# Side-chain replacements in a minibinder against phytanoyl-CoA dioxygenase

The target is phytanoyl-CoA dioxygenase from *Fusarium oxysporum*.

Target sequence: MSTAVAIDDVSHYFDEHGFLYRPLKRVGTMVQNLYDDERLRDPTANFDFFKPILESDPVLRKLLEGYPVTVLEINWPWGKFDEYYCWGRSSPFVFKPSLAIYVLAPGSKATCCDRSHKREVKGLSRHPNGTLPLSNESMEPYEKKDIESEFGGVLCVHPLLGHRMPNGVSKFFTVRKK

Starting binder: SEEEEFEELKILFVKIAQAVWLYLKANGKNVYNEEMDKKFLKVYAKIFEAETADDLKEVIELLKEIIS

Here is the predicted structure of the unmutated complex.
Amino acid sequence: MSTAVAIDDVSHYFDEHGFLYRPLKRVGTMVQNLYDDERLRDPTANFDFFKPILESDPVLRKLLEGYPVTVLEINWPWGKFDEYYCWGRSSPFVFKPSLAIYVLAPGSKATCCDRSHKREVKGLSRHPNGTLPLSNESMEPYEKKDIESEFGGVLCVHPLLGHRMPNGVSKFFTVRKK
Amino acid sequence: SEEEEFEELKILFVKIAQAVWLYLKANGKNVYNEEMDKKFLKVYAKIFEAETADDLKEVIELLKEIIS
Repeated sequence: MSTAVAIDDVSHYFDEHGFLYRPLKRVGTMVQNLYDDERLRDPTANFDFFKPILESDPVLRKLLEGYPVTVLEINWPWGKFDEYYCWGRSSPFVFKPSLAIYVLAPGSKATCCDRSHKREVKGLSRHPNGTLPLSNESMEPYEKKDIESEFGGVLCVHPLLGHRMPNGVSKFFTVRKK
Repeated sequence: SEEEEFEELKILFVKIAQAVWLYLKANGKNVYNEEMDKKFLKVYAKIFEAETADDLKEVIELLKEIIS
């Protein structure tokens, strides 16, 4: 499902739903090329590397206006993760929510639990891969929005949004709003 | 502020972890495998969830283990 939203509504849409997906073939091609060249793990393929292409999309440009280049960033290759999870809030020294951004290769699939970031998160144990696993039962009340990124694209998620990546190749960045 | 200083420290640790990965690659180590992925994901997760400078000491120990 691609996110069709008016530019003036972008921040409200993201705050309300907790995720935003944009098909962007150029991103898909970049991710696929990095993967094929065994460079997807390269830390220089970072948020700054992708940001100009992300901002070529007016919706993403509007969303990203609050995230200066120098914010905390963890970038990492990602792939299939068939269980629900979220990334969680940043440290207690951070009052503003972070943003997780997936750049997706062609054929990637994701499922987002719509509006699931509006719940309280307590008692969760962080998996060694950095995720906070979420049970199927805890995600049951939320509408599941399936994303099939045929040519690649960009998925932005709120830190508390329940989601999973049933198939595909991607890289993710965690950035801070300042 | 103390919050801004701690955020800058976390950014530095992310850059250190990335430099360690590049160092290993430059020295002929195989950095393209699942075991190495798990090690670095653990490093990044510890940086991400760190609440104090003491929490970041664990990150140093993890990086030392990776280099060894």

All structures and binding outcomes here are computed, and none is measured.

## Helix contacts around target L72, W76 and F93

The first variant, K10N/Y32S/Y44I, is predicted to hurt binding. In the starting binder, which serves as the template, K10 on helix 1 rests against target L72, loop residue Y32 against target R41, and Y44 on helix 2 against target I74 and W76. The variant cannot be placed reliably. All three side chains shrink, so lost packing is a plausible cause.

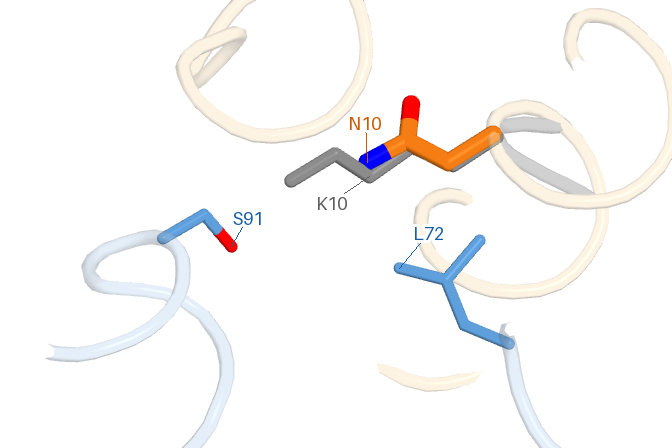
K10N overlaid on the template's pose near target L72 and S91, with the old side chain gray, the new one orange and target residues blue. Dashes in these pictures mark polar contacts in a single prediction; the text follows the consensus of the predictions, so the two can differ.

The binding prediction for E3L/L22F/E49D is essentially no change. Binder L3 still meets target F93, and F22 still meets target P43. The shorter D49 keeps the salt bridge to target R126 but gives up packing against it. These retained partners may explain the tolerance, and the template stands.

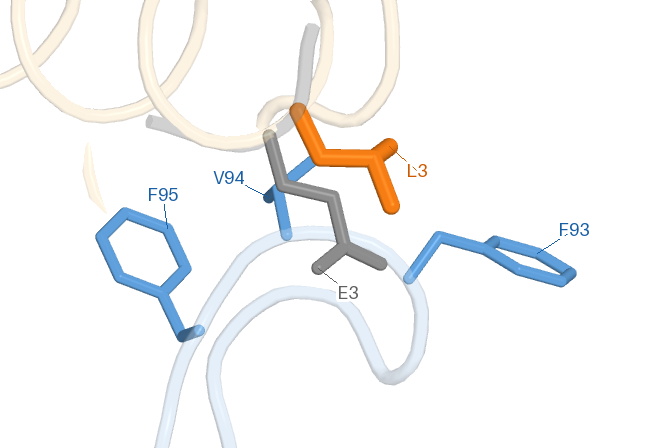
E3L beside target F93, V94 and F95.

The F6H/V14A/E51W replacements leave predicted affinity about the same. Binder position 6 loses steady contact with target F93, while position 51 moves from target P92 to F93, possibly compensating. Binder A14, like the valine before it, only grazes the target. None is carried forward.

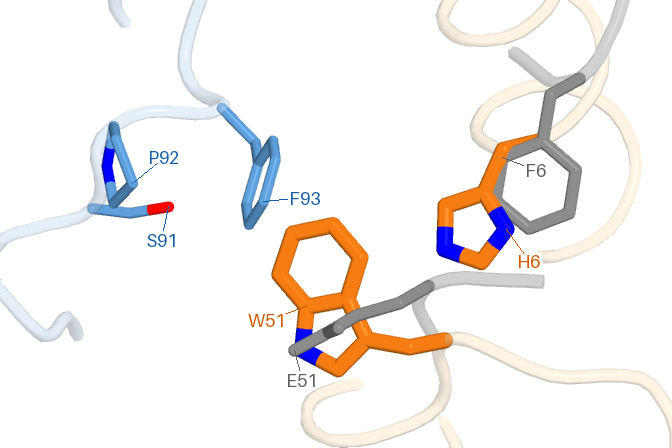
E51W and F6H near target S91, P92 and F93.

## The surface around target R41, P43 and W76

Relative to the template, I11E/Q18Y/W21F reduces predicted binding. Template I11 lies against target V71 and L72, Q18 against target P43, and W21 across target R41, D42 and P43. The variant has no dependable placement. A charge beside nonpolar residues could be costly, as could the smaller ring at 21.

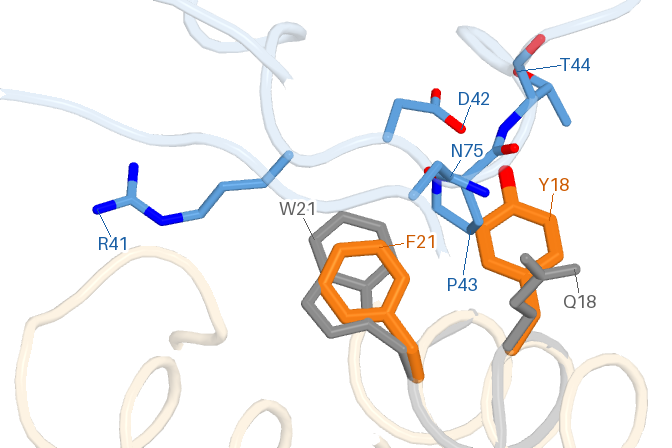
Q18Y and W21F overlaid on the template's pose near target R41, D42 and P43.

E3D/D37L/F40V looks like a step backward in the predictions. In the template, E3 touches target F93, D37 forms a salt bridge with target R41, and both D37 and F40 contact target W76. Leucine cannot pair with arginine, and valine offers less surface than phenylalanine. Either might explain why the variant's position is uncertain.

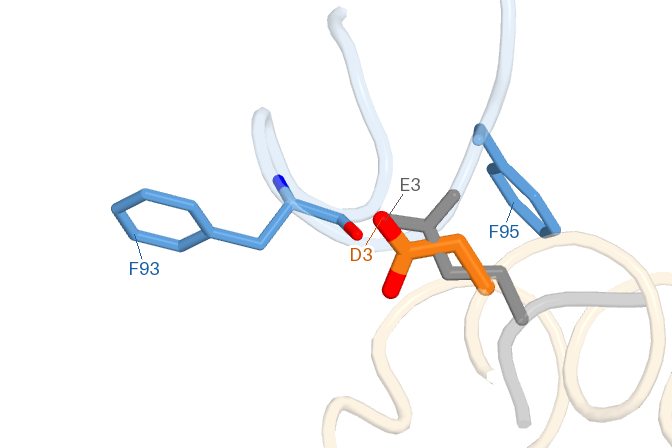
E3D near target F93 and F95.

With Q18Y/W21F/L41I, predicted binding goes down. Binder L41 originally sits against target W76 and N129, and the new contacts cannot be assigned with confidence. Q18Y/W21F now appears in two weaker variants, which casts suspicion on the pair without separating its members.

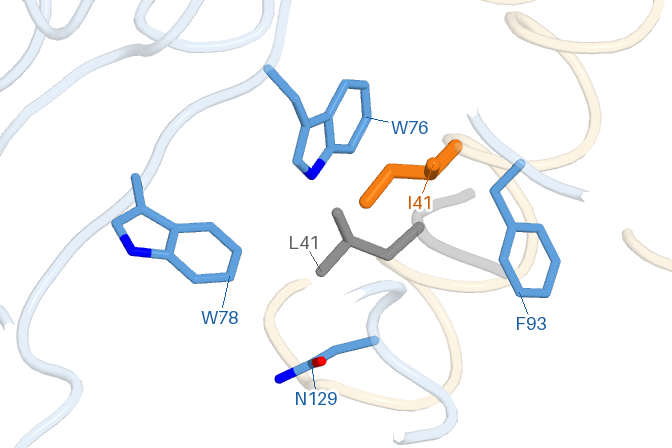
L41I near target W76, W78 and N129.

## The target loop around L72

Next is E7L/V14Q/Q18Y, which is predicted to help binding. Where binder V14 made only glancing contact, Q14 leans on target L72 and hydrogen-bonds to the E73 backbone. Binder Y18 extends its position's reach from target P43 to R41 and D42. Binder L7 contacts target V71 and gives up the salt bridge to target R176, which binder E3 takes over. Binder K25 and Y32 also gain polar contacts with target E38.

No single replacement can be credited, but Y18 is evidently acceptable in this setting. This variant becomes the template.

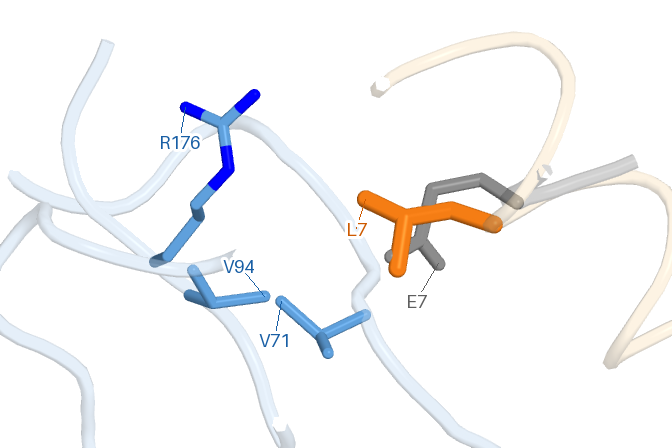
E7L near target V71, V94 and R176, with the old binder overlaid on the new pose.

The binding prediction for F48W/T52V is a large loss. Template F48 nestles among target L72, S90 and R126, whereas T52 merely brushes target F93. The bulkier indole may not fit, although the variant gives no trustworthy arrangement in which to check this.

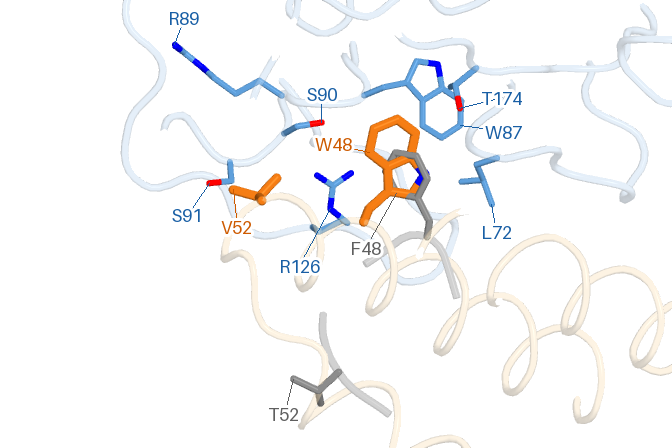
F48W and T52V with target L72, W87, S90 and R126.

## Helix 2 against target W76 and its neighbors

The D37N/L41D/K42E replacements boost predicted affinity. Binder N37 hydrogen-bonds to target R41, replacing a salt bridge to that residue and contacts with target W76. Binder D41 only skims target W76 and W78, where leucine had packed, and E42 likewise loosens contact with target P128. Binder F48 gains contact with target I74, but the contacts do not readily explain the improvement. All three replacements enter the template.

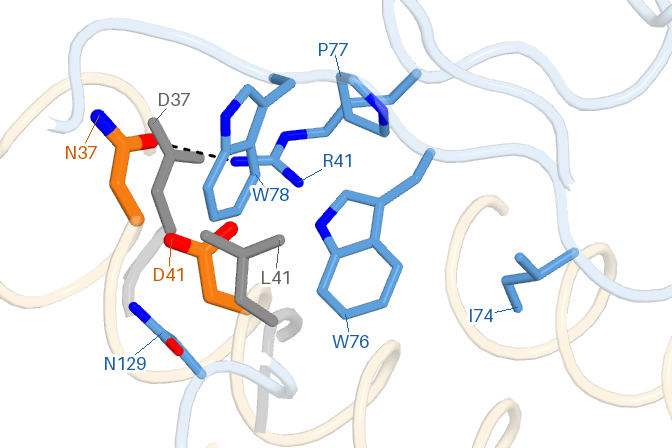
L41D and D37N near target R41, W76, W78 and N129.

Relative to this template, K10N/E42S/Y44F sharply reduces predicted binding. Binder positions 10 and 42 make marginal contact both before and after. Binder Y44 lies against target W76 and P77, while F44 retains only W76. The tyrosine hydroxyl may help seat the ring, though this modest contact change leaves the size of the loss unexplained.

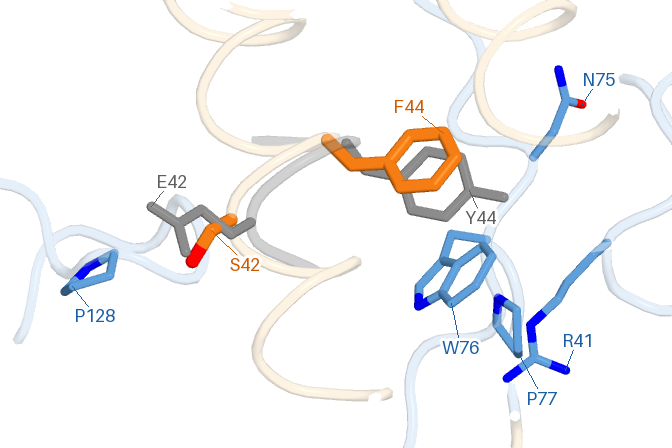
Y44F and E42S near target W76, P77 and P128.

K25Y/D41Y looks like a large step backward in the predictions. It removes the charge with which binder K25 pairs with target E38, and puts a bulky ring where binder D41 lightly borders target W76, W78 and N129. No reliable complex emerges, so the lost salt bridge and crowding both remain possible causes.

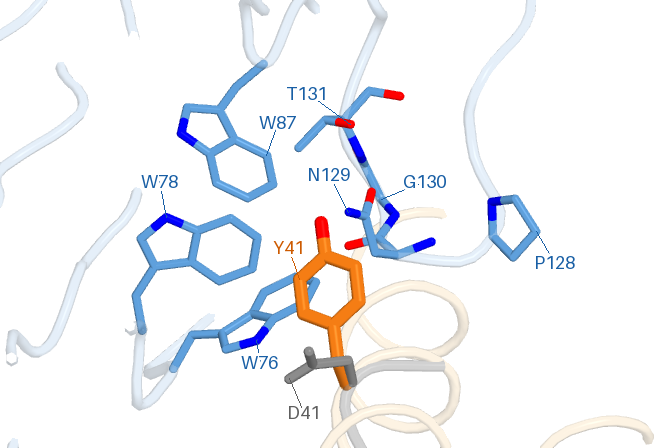
D41Y overlaid on the template's pose near target W76, W78, P128 and N129.

With Y44W/E49D, predicted binding falls steeply. Binder W44 keeps contact with target W76 and adds a hydrogen bond to the target N75 backbone, but loses target P77. Binder D49 preserves both packing and charge pairing with target R126. Since E49D was tolerated earlier, position 44 is the likelier cause, and neither substitute ring there maintains the P77 contact.

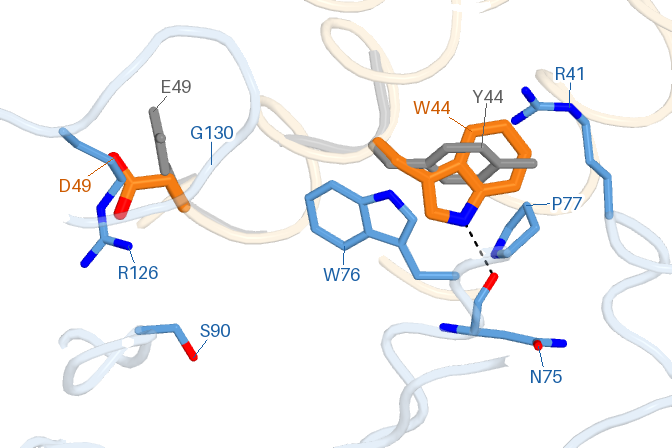
Y44W and E49D near target N75, W76, P77 and R126.

Next is F6L/A45Q/F48H, which is predicted to hurt binding severely. Binder H48 contacts target L72 in place of I74, W76 and S90. Binder Q45 keeps target N129 but trades W76 for G130, and binder L6 slips off target F93. Binder E3, E49 and E51 also lose packing. Polar side chains at 45 and 48 may suit this largely nonpolar patch poorly, unseating the neighboring contacts.

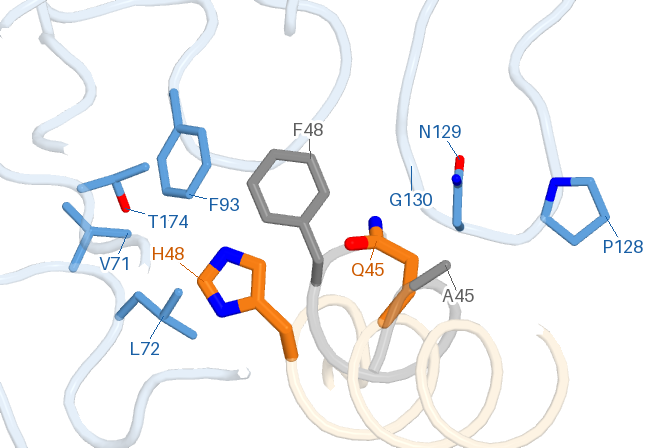
F48H and A45Q near target L72, N129 and G130.

## Helix 1 between target F93 and R41

The binding prediction for F6L/W21N is a gain. Here binder L6 preserves contact with target F93, and N21 hydrogen-bonds to target R41 where tryptophan had packed. In the binder loop, the V31 backbone also bonds to R41, while Y32 settles against it and shifts its hydrogen bond to the target E38 backbone. The small amide may allow a polar network that the phenylalanine tried earlier could not join. Both replacements enter the template.

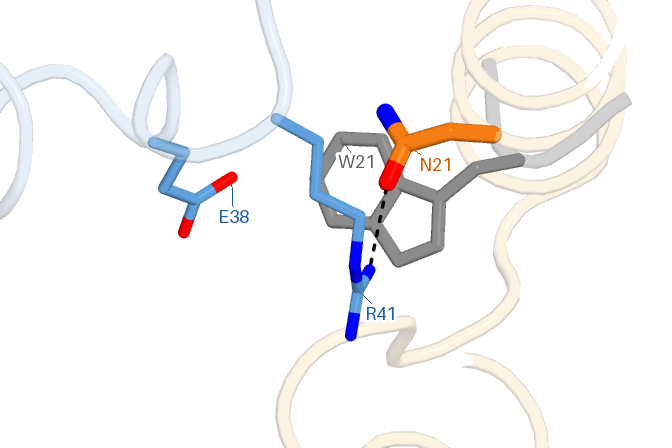
W21N beside target E38 and R41.

The L7M/Q14L/E49D replacements compromise predicted affinity. Binder M7 makes firmer contact with target V71, but L14 loses glutamine's hydrogen bonds to the target E73 and N75 backbone and its packing against I74. Binder D49 now scarcely reaches target R126. The missing backbone bonds are a plausible cause, though not an isolated one, and the template is retained.

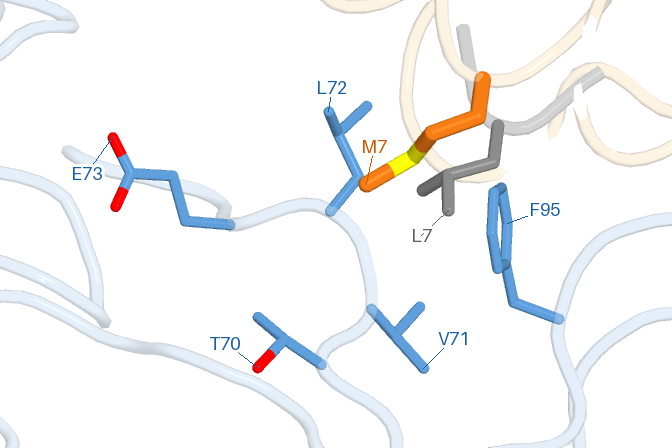
L7M near target V71, L72 and E73.

## The interface as a whole

The best design carries F6L/E7L/V14Q/Q18Y/W21N/D37N/L41D/K42E and is predicted to bind far better than the starting binder.

Final binder: SEEEELLELKILFQKIAYAVNLYLKANGKNVYNEEMNKKFDEVYAKIFEAETADDLKEVIELLKEIIS

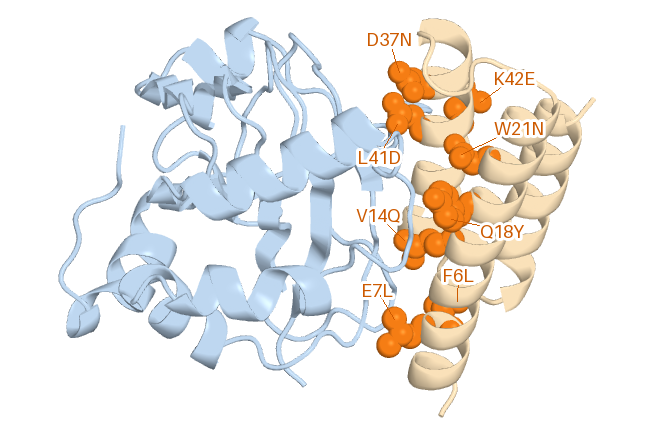
The final complex, with the target pale blue, the binder pale orange and side chains that differ from the start as orange spheres.

On binder helix 1, the predictions favor a hydrogen-bonding glutamine at 14 for the target's E73 and N75 backbone, a tyrosine at 18 across target R41 to P43, and a lysine at 25 opposite target E38. Target R41 is well served by small amides at binder 21 and 37, with the rings of binder Y32, F40 and Y44 around it. At the other end, binder E3 pairs with target R176, and leucine at 6 suffices for target F93.

On helix 2, they favor keeping Y44 against target W76 and P77, a small A45 beside target W76, and F48 against target I74, W76 and S90. Acidic residues are accepted at binder 41 and 42, with D41 hydrogen-bonding to target W76 in the final model.

Because replacements always come in groups, these preferences are inferences. The predictions argue against other rings at 44 or 48, a larger polar residue at 45, leucine at 14, and tyrosines at 25 and 41 together.